Mutating a minibinder against a Nostocales low-complexity protein

The surface this binder covers is a patch of neighboring loops on a low-complexity protein from Nostocales. The loops display a mixture of aliphatic, polar and charged side chains, and a helical minibinder of 63 residues lies across them.

Target sequence: MDAKELLKRYAAGERDFSGMNLQEADLSGANLSGANLSRANLLAANLSDANLSGANLSYAKLRLASLIGTNLEGANVTDADIVGARFENANLKGSYLSDFGYINNALFQNTIVGDGRIIIGPEIIHG

Starting binder sequence: SPRPMTEAEKEVLSVEAAAFFEKNGSRLPHVLVKELAKENPEIPKDDIAEVVEEQLFAYVRSQ

Computed backbone of the complex, before any changes:
């Protein structure tokens, strides 16, 4: 599914996009708040500056995705594959991440993490 | 259908990825994956991603 079709369906009120293949999709600046993207393939997707607040990204593949400046407040990111993902300037306040063993090799700078602290970075988190 | 990346392809893509990060910095690995996948449709995207990850972290570590 391409980004244009996804956003059209979202605007029409759809919220369940679980398991969708969205690799390399350009979703920069998109409003996807509350979307169910669990198990979605977002490999190398551009989610920069998107609103994913309250979204379900559990078990999603986010390898090498750009989440720069993304609002992930309250999002469920449990067991997502985030290797090489860019979280610079992202807001993860109140979000759910797996134990740090599953967030290996993601890149953080000026990132608000789940407990409200700010990682100044740049920082690669290793498990 | 995609097939496993060869060692020769891995070497070529690794050189290209390293050059990309030297030119553009570390913020655009998603762009690089998209470009390499377009140029190499026979190579699985997960194999391309592995090369890009390796070179991204080599670049970041070298800064």
């Amino acid at each position: 599914m391409d980004a244009k079709e996804l956003l059209k369906r979202y605007a029409a009120g759809e919220r369940d996009f679980s398991g969708m293949n969205l690799q390399e999709a350009d979703l920069s600046g998109a409003n996807l708040s509350g979307a169910n993207l669990s198990r979605a393939n977002l490999l190398a997707a551009n989610l920069s500056d998107a609103n994913l607040s309250g979204a379900n990204l559990s078990y999603a593949k986010l390898r090498l995705a750009s989440l720069i400046g993304t609002n992930l407040e309250g999002a469920n990111v449990t067991d997502a594959d985030i290797v090489g993902a860019r979280f610079e300037n992202a807001n993860l306040k109140g979000s759910y991440l797996s134990d740090f063993g599953y967030i290996n090799n993601a890149l953080f700078q000026n990132t608000i993490v789940g407990d409200g602290r700010i990682i100044i970075g740049p920082e690669i988190i290793h498990g | 259908s995609p097939r496993p990346m060869t060692e020769a392809e891995k070497e070529v893509l690794s050189v290209e990825a390293a050059a990309f990060f030297e030119k553009n910095g570390s913020r655009l690995p998603h762009v690089l994956v998209k470009e390499l996948a377009k140029e190499n449709p026979e190579i699985p995207k997960d194999d391309i991603a592995e090369v890009v990850e390796e070179q991204l972290f080599a670049y970041v570590r070298s800064q």

The binder meets the target with its second and third helices and the loop leading into the second. All structures and binding effects here are computed, and none has been tested by experiment. Each trial mutates the reference, meaning the best design so far, and is compared with it. The starting binder is the first reference.

Trial 1 is His30Trp/Asp46Gln. His30, in the binder's second helix, rests against target Ala44, Asn46 and Ser66, while Asp46, in its third helix, forms a salt bridge with target Lys61. Were the binder to take on both mutations, the predicted result would be a large loss of binding. The variant finds no dependable position on the target. Tryptophan may be too bulky and glutamine gives up a charge pair, but their effects cannot be separated.

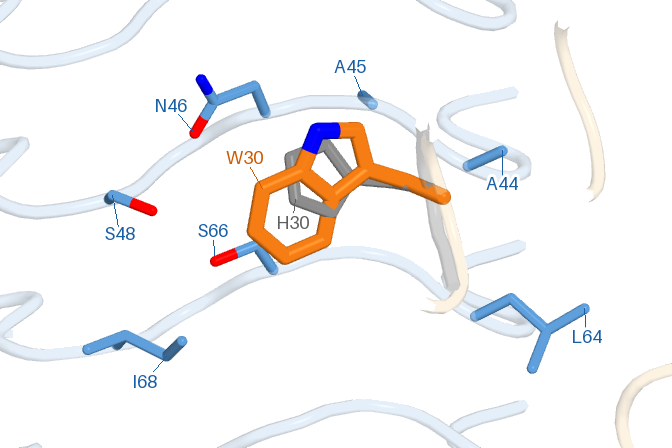
His30Trp near target Ala44, Asn46 and Ser66, with the old side chain in gray, the new one in orange and target residues in blue. In every panel, a dashed line is a polar contact in that particular model; the text follows the consensus of the predictions, so the two can differ.

Trial 2 is Val52Ile, in the third helix, where valine touches target Leu64. As a result of this mutation, predicted affinity is gained. Isoleucine meets the same leucine, and its extra carbon probably fills the hydrophobic contact more snugly. This variant becomes the reference.

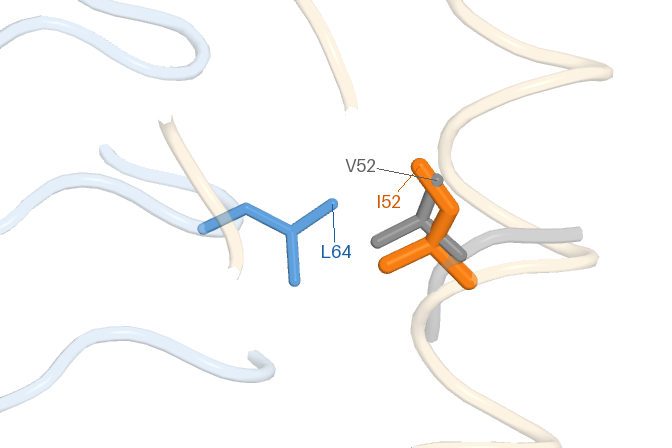
Val52Ile beside target Leu64.

Trial 3 is Pro29Ser, in the second helix, where proline lies against target Leu64 and Arg86. Under this mutation, the interface is expected to weaken. Serine only grazes those residues and target Gly84. Lighter contact need not be the cause, since a polar hydroxyl may simply be a poor neighbor for leucine.

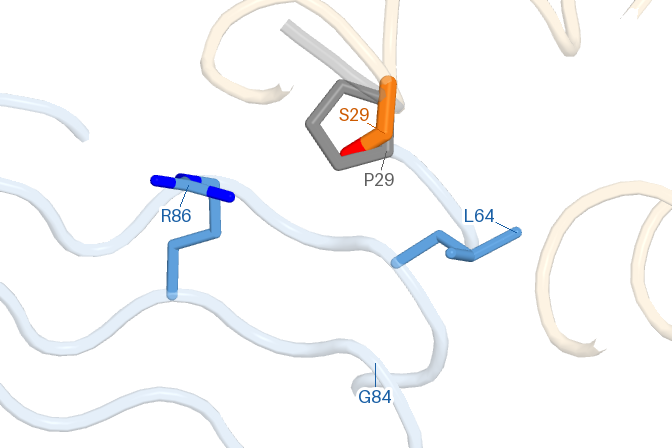
Pro29Ser with target Leu64, Gly84 and Arg86.

Trial 4 is Ser26Trp, in the binder's loop. Serine hydrogen-bonds to target Arg86 through both its backbone and its side chain. The computed outcome for engagement of the target is a loss. The variant cannot be placed reliably, so its contacts are unknown, though a large indole ring may not fit where the loop approaches the arginine.

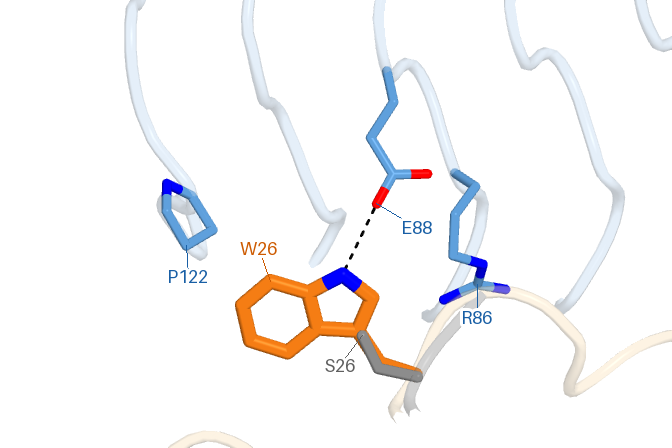
Ser26Trp with target Arg86, Glu88 and Pro122.

Trial 5 is Glu53Phe, in the third helix. Glutamate forms a salt bridge with target Arg63 and leans on target Leu64 and Val83. The variant is predicted to bind worse, and its position on the target becomes uncertain. Phenylalanine might seem a match for the two aliphatic neighbors, but it cannot replace the charge pair, which probably matters more.

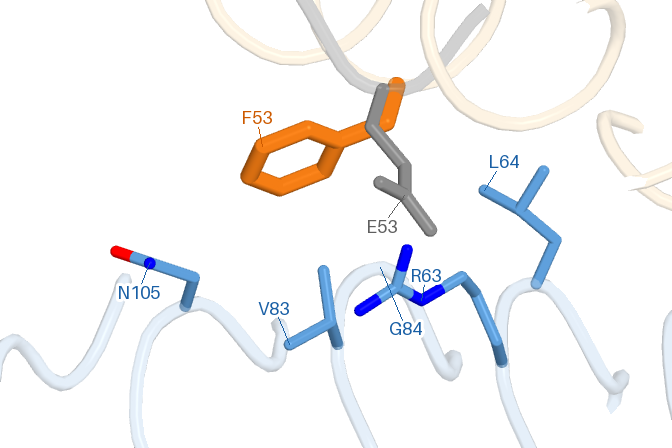
Glu53Phe with target Arg63, Leu64 and Val83.

Trial 6 is Arg27Tyr/Pro29Phe. The binder's loop residue Arg27 sits near the like charge of target Arg86, and binder Pro29 touches that arginine and target Leu64. The expected effect is that binding gets much weaker. No clear binding arrangement emerges. Two aromatic rings may crowd this region enough to outweigh any relief of repulsion, although neither can be blamed individually.

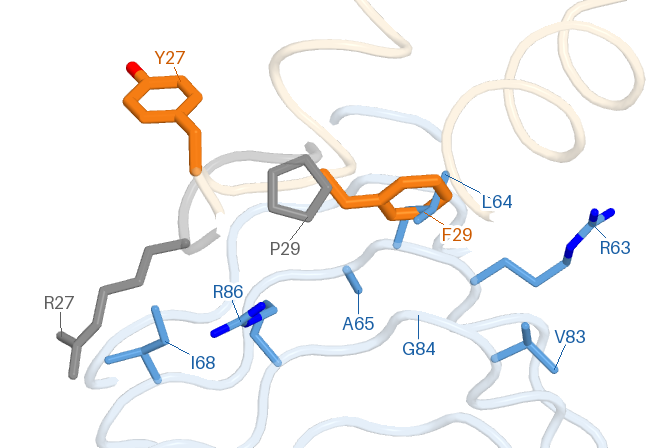
Arg27Tyr/Pro29Phe laid onto the earlier design's pose, near target Leu64, Ile68 and Arg86.

Trial 7 is Lys45Leu/Leu56Glu, both in the third helix. The lysine makes a salt bridge with target Glu24, and the leucine rests on target Leu107. Were the binder to adopt this pair, the modeled result would be a loss of binding. The new contacts cannot be read with confidence. Removing a charge pair and putting a carboxylate against a hydrophobic residue are both plausible costs. The reference still carries only Val52Ile.

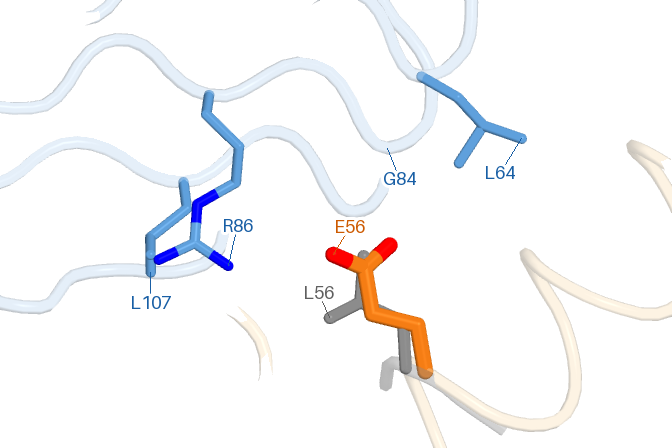
Leu56Glu with target Gly84, Arg86 and Leu107.

Trial 8 is Val33His, in the second helix, where valine contacts target Ala44 and Leu64. As a result of the mutation, computed affinity rises. Histidine keeps both contacts, reaches target Leu43 and Glu24, and hydrogen-bonds to that glutamate. Its ring seems to suit a boundary between nonpolar and charged surface, offering a flat face for packing and a nitrogen for bonding. Although binder Phe57 loses touch with target Leu107, this variant becomes the reference.

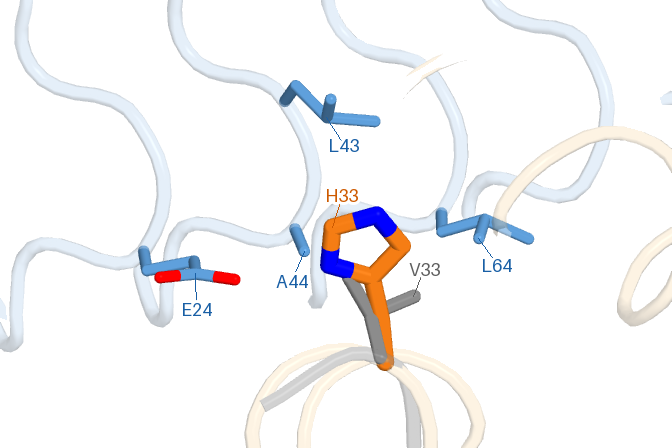
Val33His with target Glu24, Leu43, Ala44 and Leu64.

Trial 9 is Lys45Glu/Glu53Gln. The original residues form salt bridges with target Glu24 and Arg63, respectively. Under these mutations, the interface is predicted to become far weaker. Binder Glu45 now hydrogen-bonds to target Gln23, and binder Gln53 to target Arg63, which also loses a salt bridge it had with binder Asp46. Hydrogen bonds apparently make poor substitutes for these charge pairs, though each mutation's share is unknown.

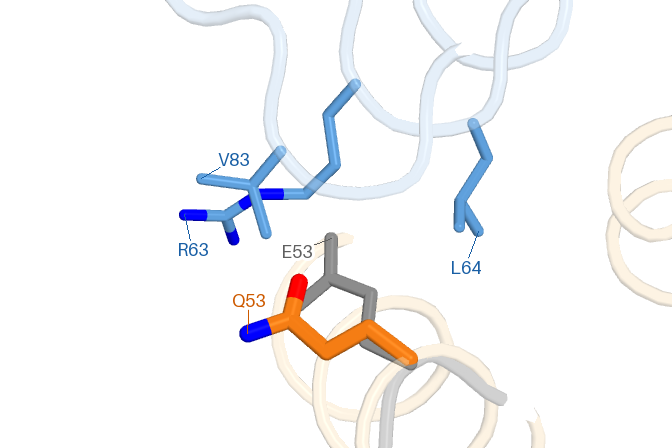
Glu53Gln with target Arg63, Leu64 and Val83.

Trial 10 is Pro29Val/Glu50Phe. The proline contacts target Leu64 and Arg86, while the glutamate, in the third helix, just brushes target Arg63. The modeled outcome for engagement of the target is a large loss. Both new residues touch what the old ones did, so the contacts do not explain it. Valine's modest helix propensity or the removal of negative charge near an arginine might contribute.

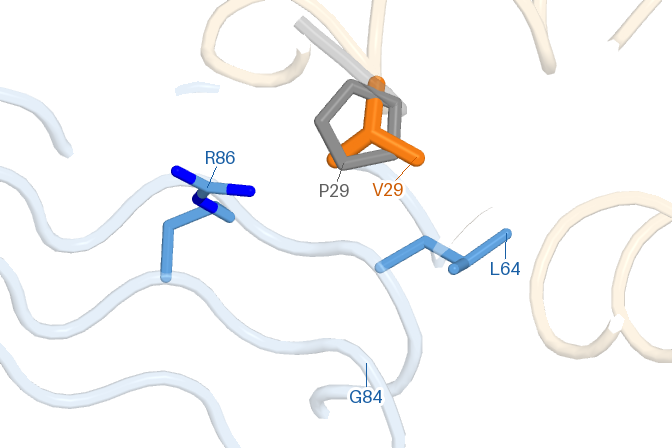
Pro29Val with target Leu64, Gly84 and Arg86.

Trial 11 is Glu53Lys, at the glutamate that pairs with target Arg63 and touches target Leu64 and Val83. The variant is expected to bind much worse. Lysine retains only the valine contact, and target Arg63 trades its salt bridge with binder Asp46 for one with binder Glu50. Together with the phenylalanine and glutamine variants, this suggests that binder position 53 needs a negative charge facing the arginine.

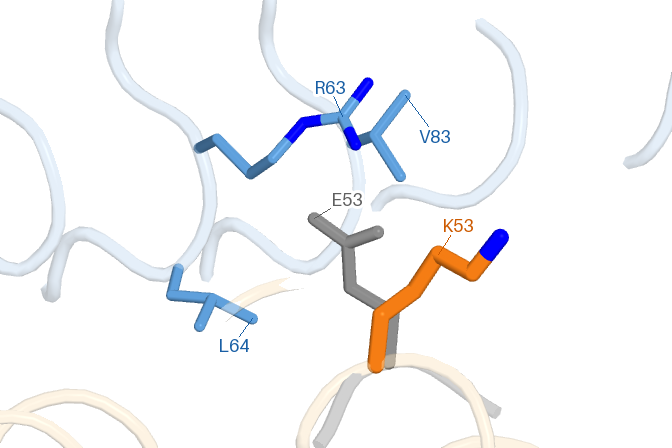
Glu53Lys with target Arg63, Leu64 and Val83.

Trial 12 is Ser26Pro/Val60Glu. The serine hydrogen-bonds to target Arg86, and the valine, late in the third helix, sits against target Leu107 and Ile124. The predicted effect is that binding gets stronger. Proline keeps the backbone hydrogen bond and nestles against the arginine, so the serine hydroxyl appears dispensable. Glutamate forms a salt bridge with that same arginine while still touching target Leu107, and binder Ala49 gains contact with target Leu64. A stiffer loop and a new charge pair could each help, and both mutations enter the reference.

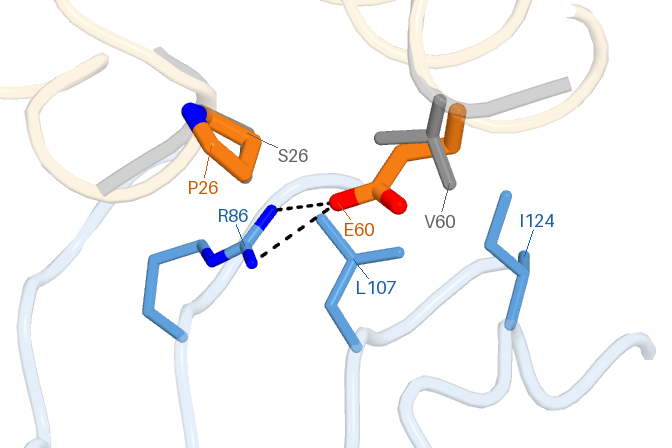
Ser26Pro/Val60Glu with target Arg86, Leu107 and Ile124.

Trial 13 is Leu56Ala, in the third helix, where leucine now covers target Gly84 and Leu107. Were the binder to take on this mutation, the expected result would be weaker binding. Alanine makes no lasting contact, although binder Arg27 gains a salt bridge with target Glu88 and binder Lys45 meets target Gln23. Glycine has no side chain to extend toward a partner, so the binder probably needs leucine's nonpolar reach to close the gap.

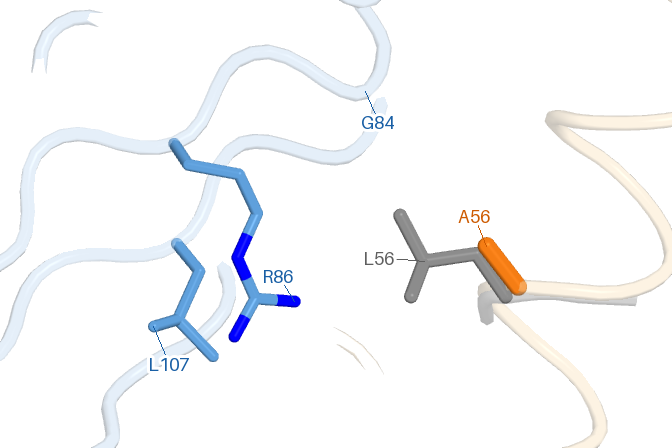
Leu56Ala with target Gly84, Arg86 and Leu107.

Trial 14 is Glu9Asp/Pro29Ala. The glutamate, in the first helix, has no persistent contact with the target, while the proline touches target Leu64 and Arg86. As a result of the pair, modeled affinity is gained. Aspartate likewise makes no regular contact, and alanine only skims the leucine, but binder Arg27 acquires a salt bridge with target Glu88. The mutated residues' own contacts do not explain the gain. A small, nonpolar, helix-friendly alanine may let the adjoining loop settle differently, but neither mutation is tested alone. Both join the reference.

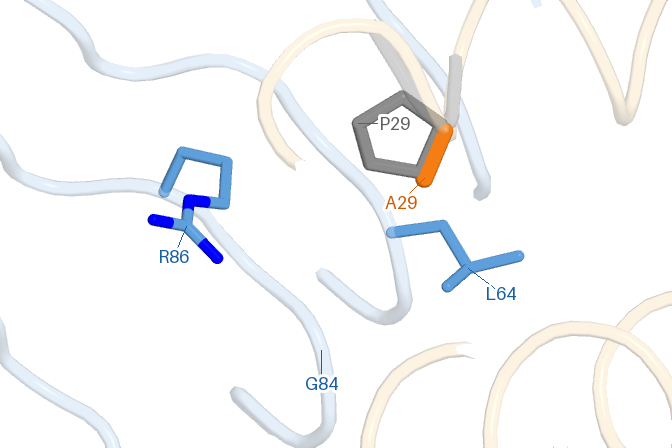
Pro29Ala with target Leu64, Gly84 and Arg86.

Trial 15 is Arg27Lys/Glu60Phe. Binder Arg27 lies against target Ile68 and pairs with target Glu88, while remaining near target Arg86, the salt-bridge partner of binder Glu60. Under these mutations, the computed interface becomes much weaker. Lysine keeps only the isoleucine contact, phenylalanine rests on target Leu107 and Ile124, and binder Leu56 loses contact with target Gly84. The added hydrophobic packing probably cannot repay the lost salt bridges.

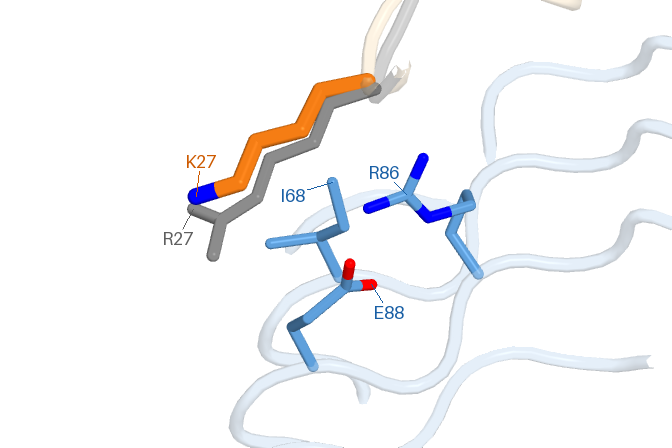
Arg27Lys near target Ile68, Arg86 and Glu88, with the old binder laid onto the new pose.

Trial 16 is Glu60Val, which puts the starting residue in place of the glutamate paired with target Arg86. The predicted outcome for engagement of the target is a large loss. Valine returns to target Leu107 and Ile124, but the charge pair is gone, as are the bridge from binder Arg27 to target Glu88 and the contact of binder Leu56 with target Gly84. This single mutation isolates the glutamate's value in the present reference. By offsetting the charge of target Arg86, it may also help binder Arg27 stay close by.

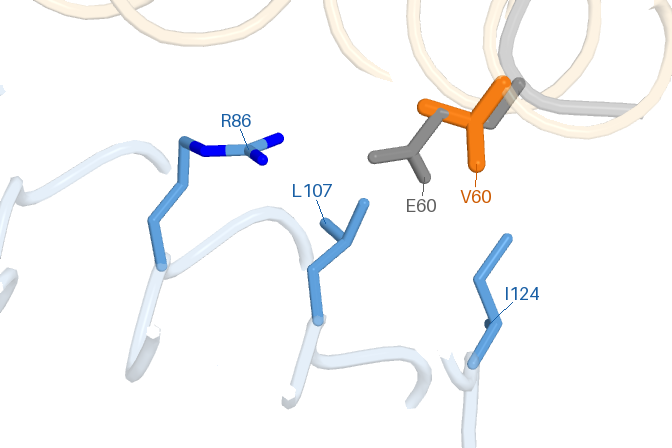
Glu60Val near target Arg86, Leu107 and Ile124, with the old binder laid onto the new pose.

The best design overall is the reference from trial 14. It carries Glu9Asp/Ser26Pro/Pro29Ala/Val33His/Val52Ile/Val60Glu, has a confidently modeled interface, and is predicted to bind far better than the starting binder.

Final binder sequence: SPRPMTEADKEVLSVEAAAFFEKNGPRLAHVLHKELAKENPEIPKDDIAEVIEEQLFAYERSQ

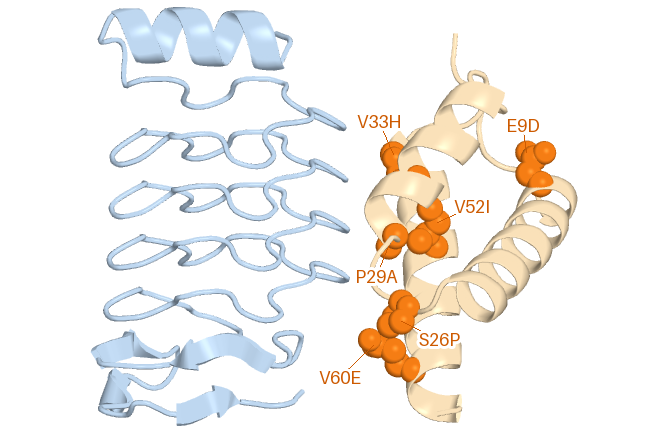
The whole final complex, with the target in pale blue, the binder in pale orange and side chains that differ from the start as orange spheres.

For this target, the predictions favor a binder that covers the nonpolar surface and answers the nearby charges. Binder Ile52, Leu56 and Phe57 supply sizable hydrophobic side chains over target Leu64, Val83 and Gly84. Binder His33 combines packing with a hydrogen bond to target Glu24, and binder His30 lies over target Ala44, Asn46 and Ser66. The clearest charge preferences are for glutamate at binder positions 53 and 60, facing target Arg63 and Arg86. With support only from paired mutations, the predictions also favor binder Lys45 opposite target Glu24, binder Asp46 opposite target Lys61 and Arg63, binder Arg27 opposite target Glu88, and compact proline and alanine at binder positions 26 and 29.

On the binder, the predictions disfavor tryptophan at position 26, serine at 29, trimming the leucine at 56 to alanine, and giving up the negative charge at 53 or 60, even in exchange for a hydrophobic side chain. Large aromatic residues at positions 27, 29 and 30 also look best avoided, though they are tried only in combination with other mutations.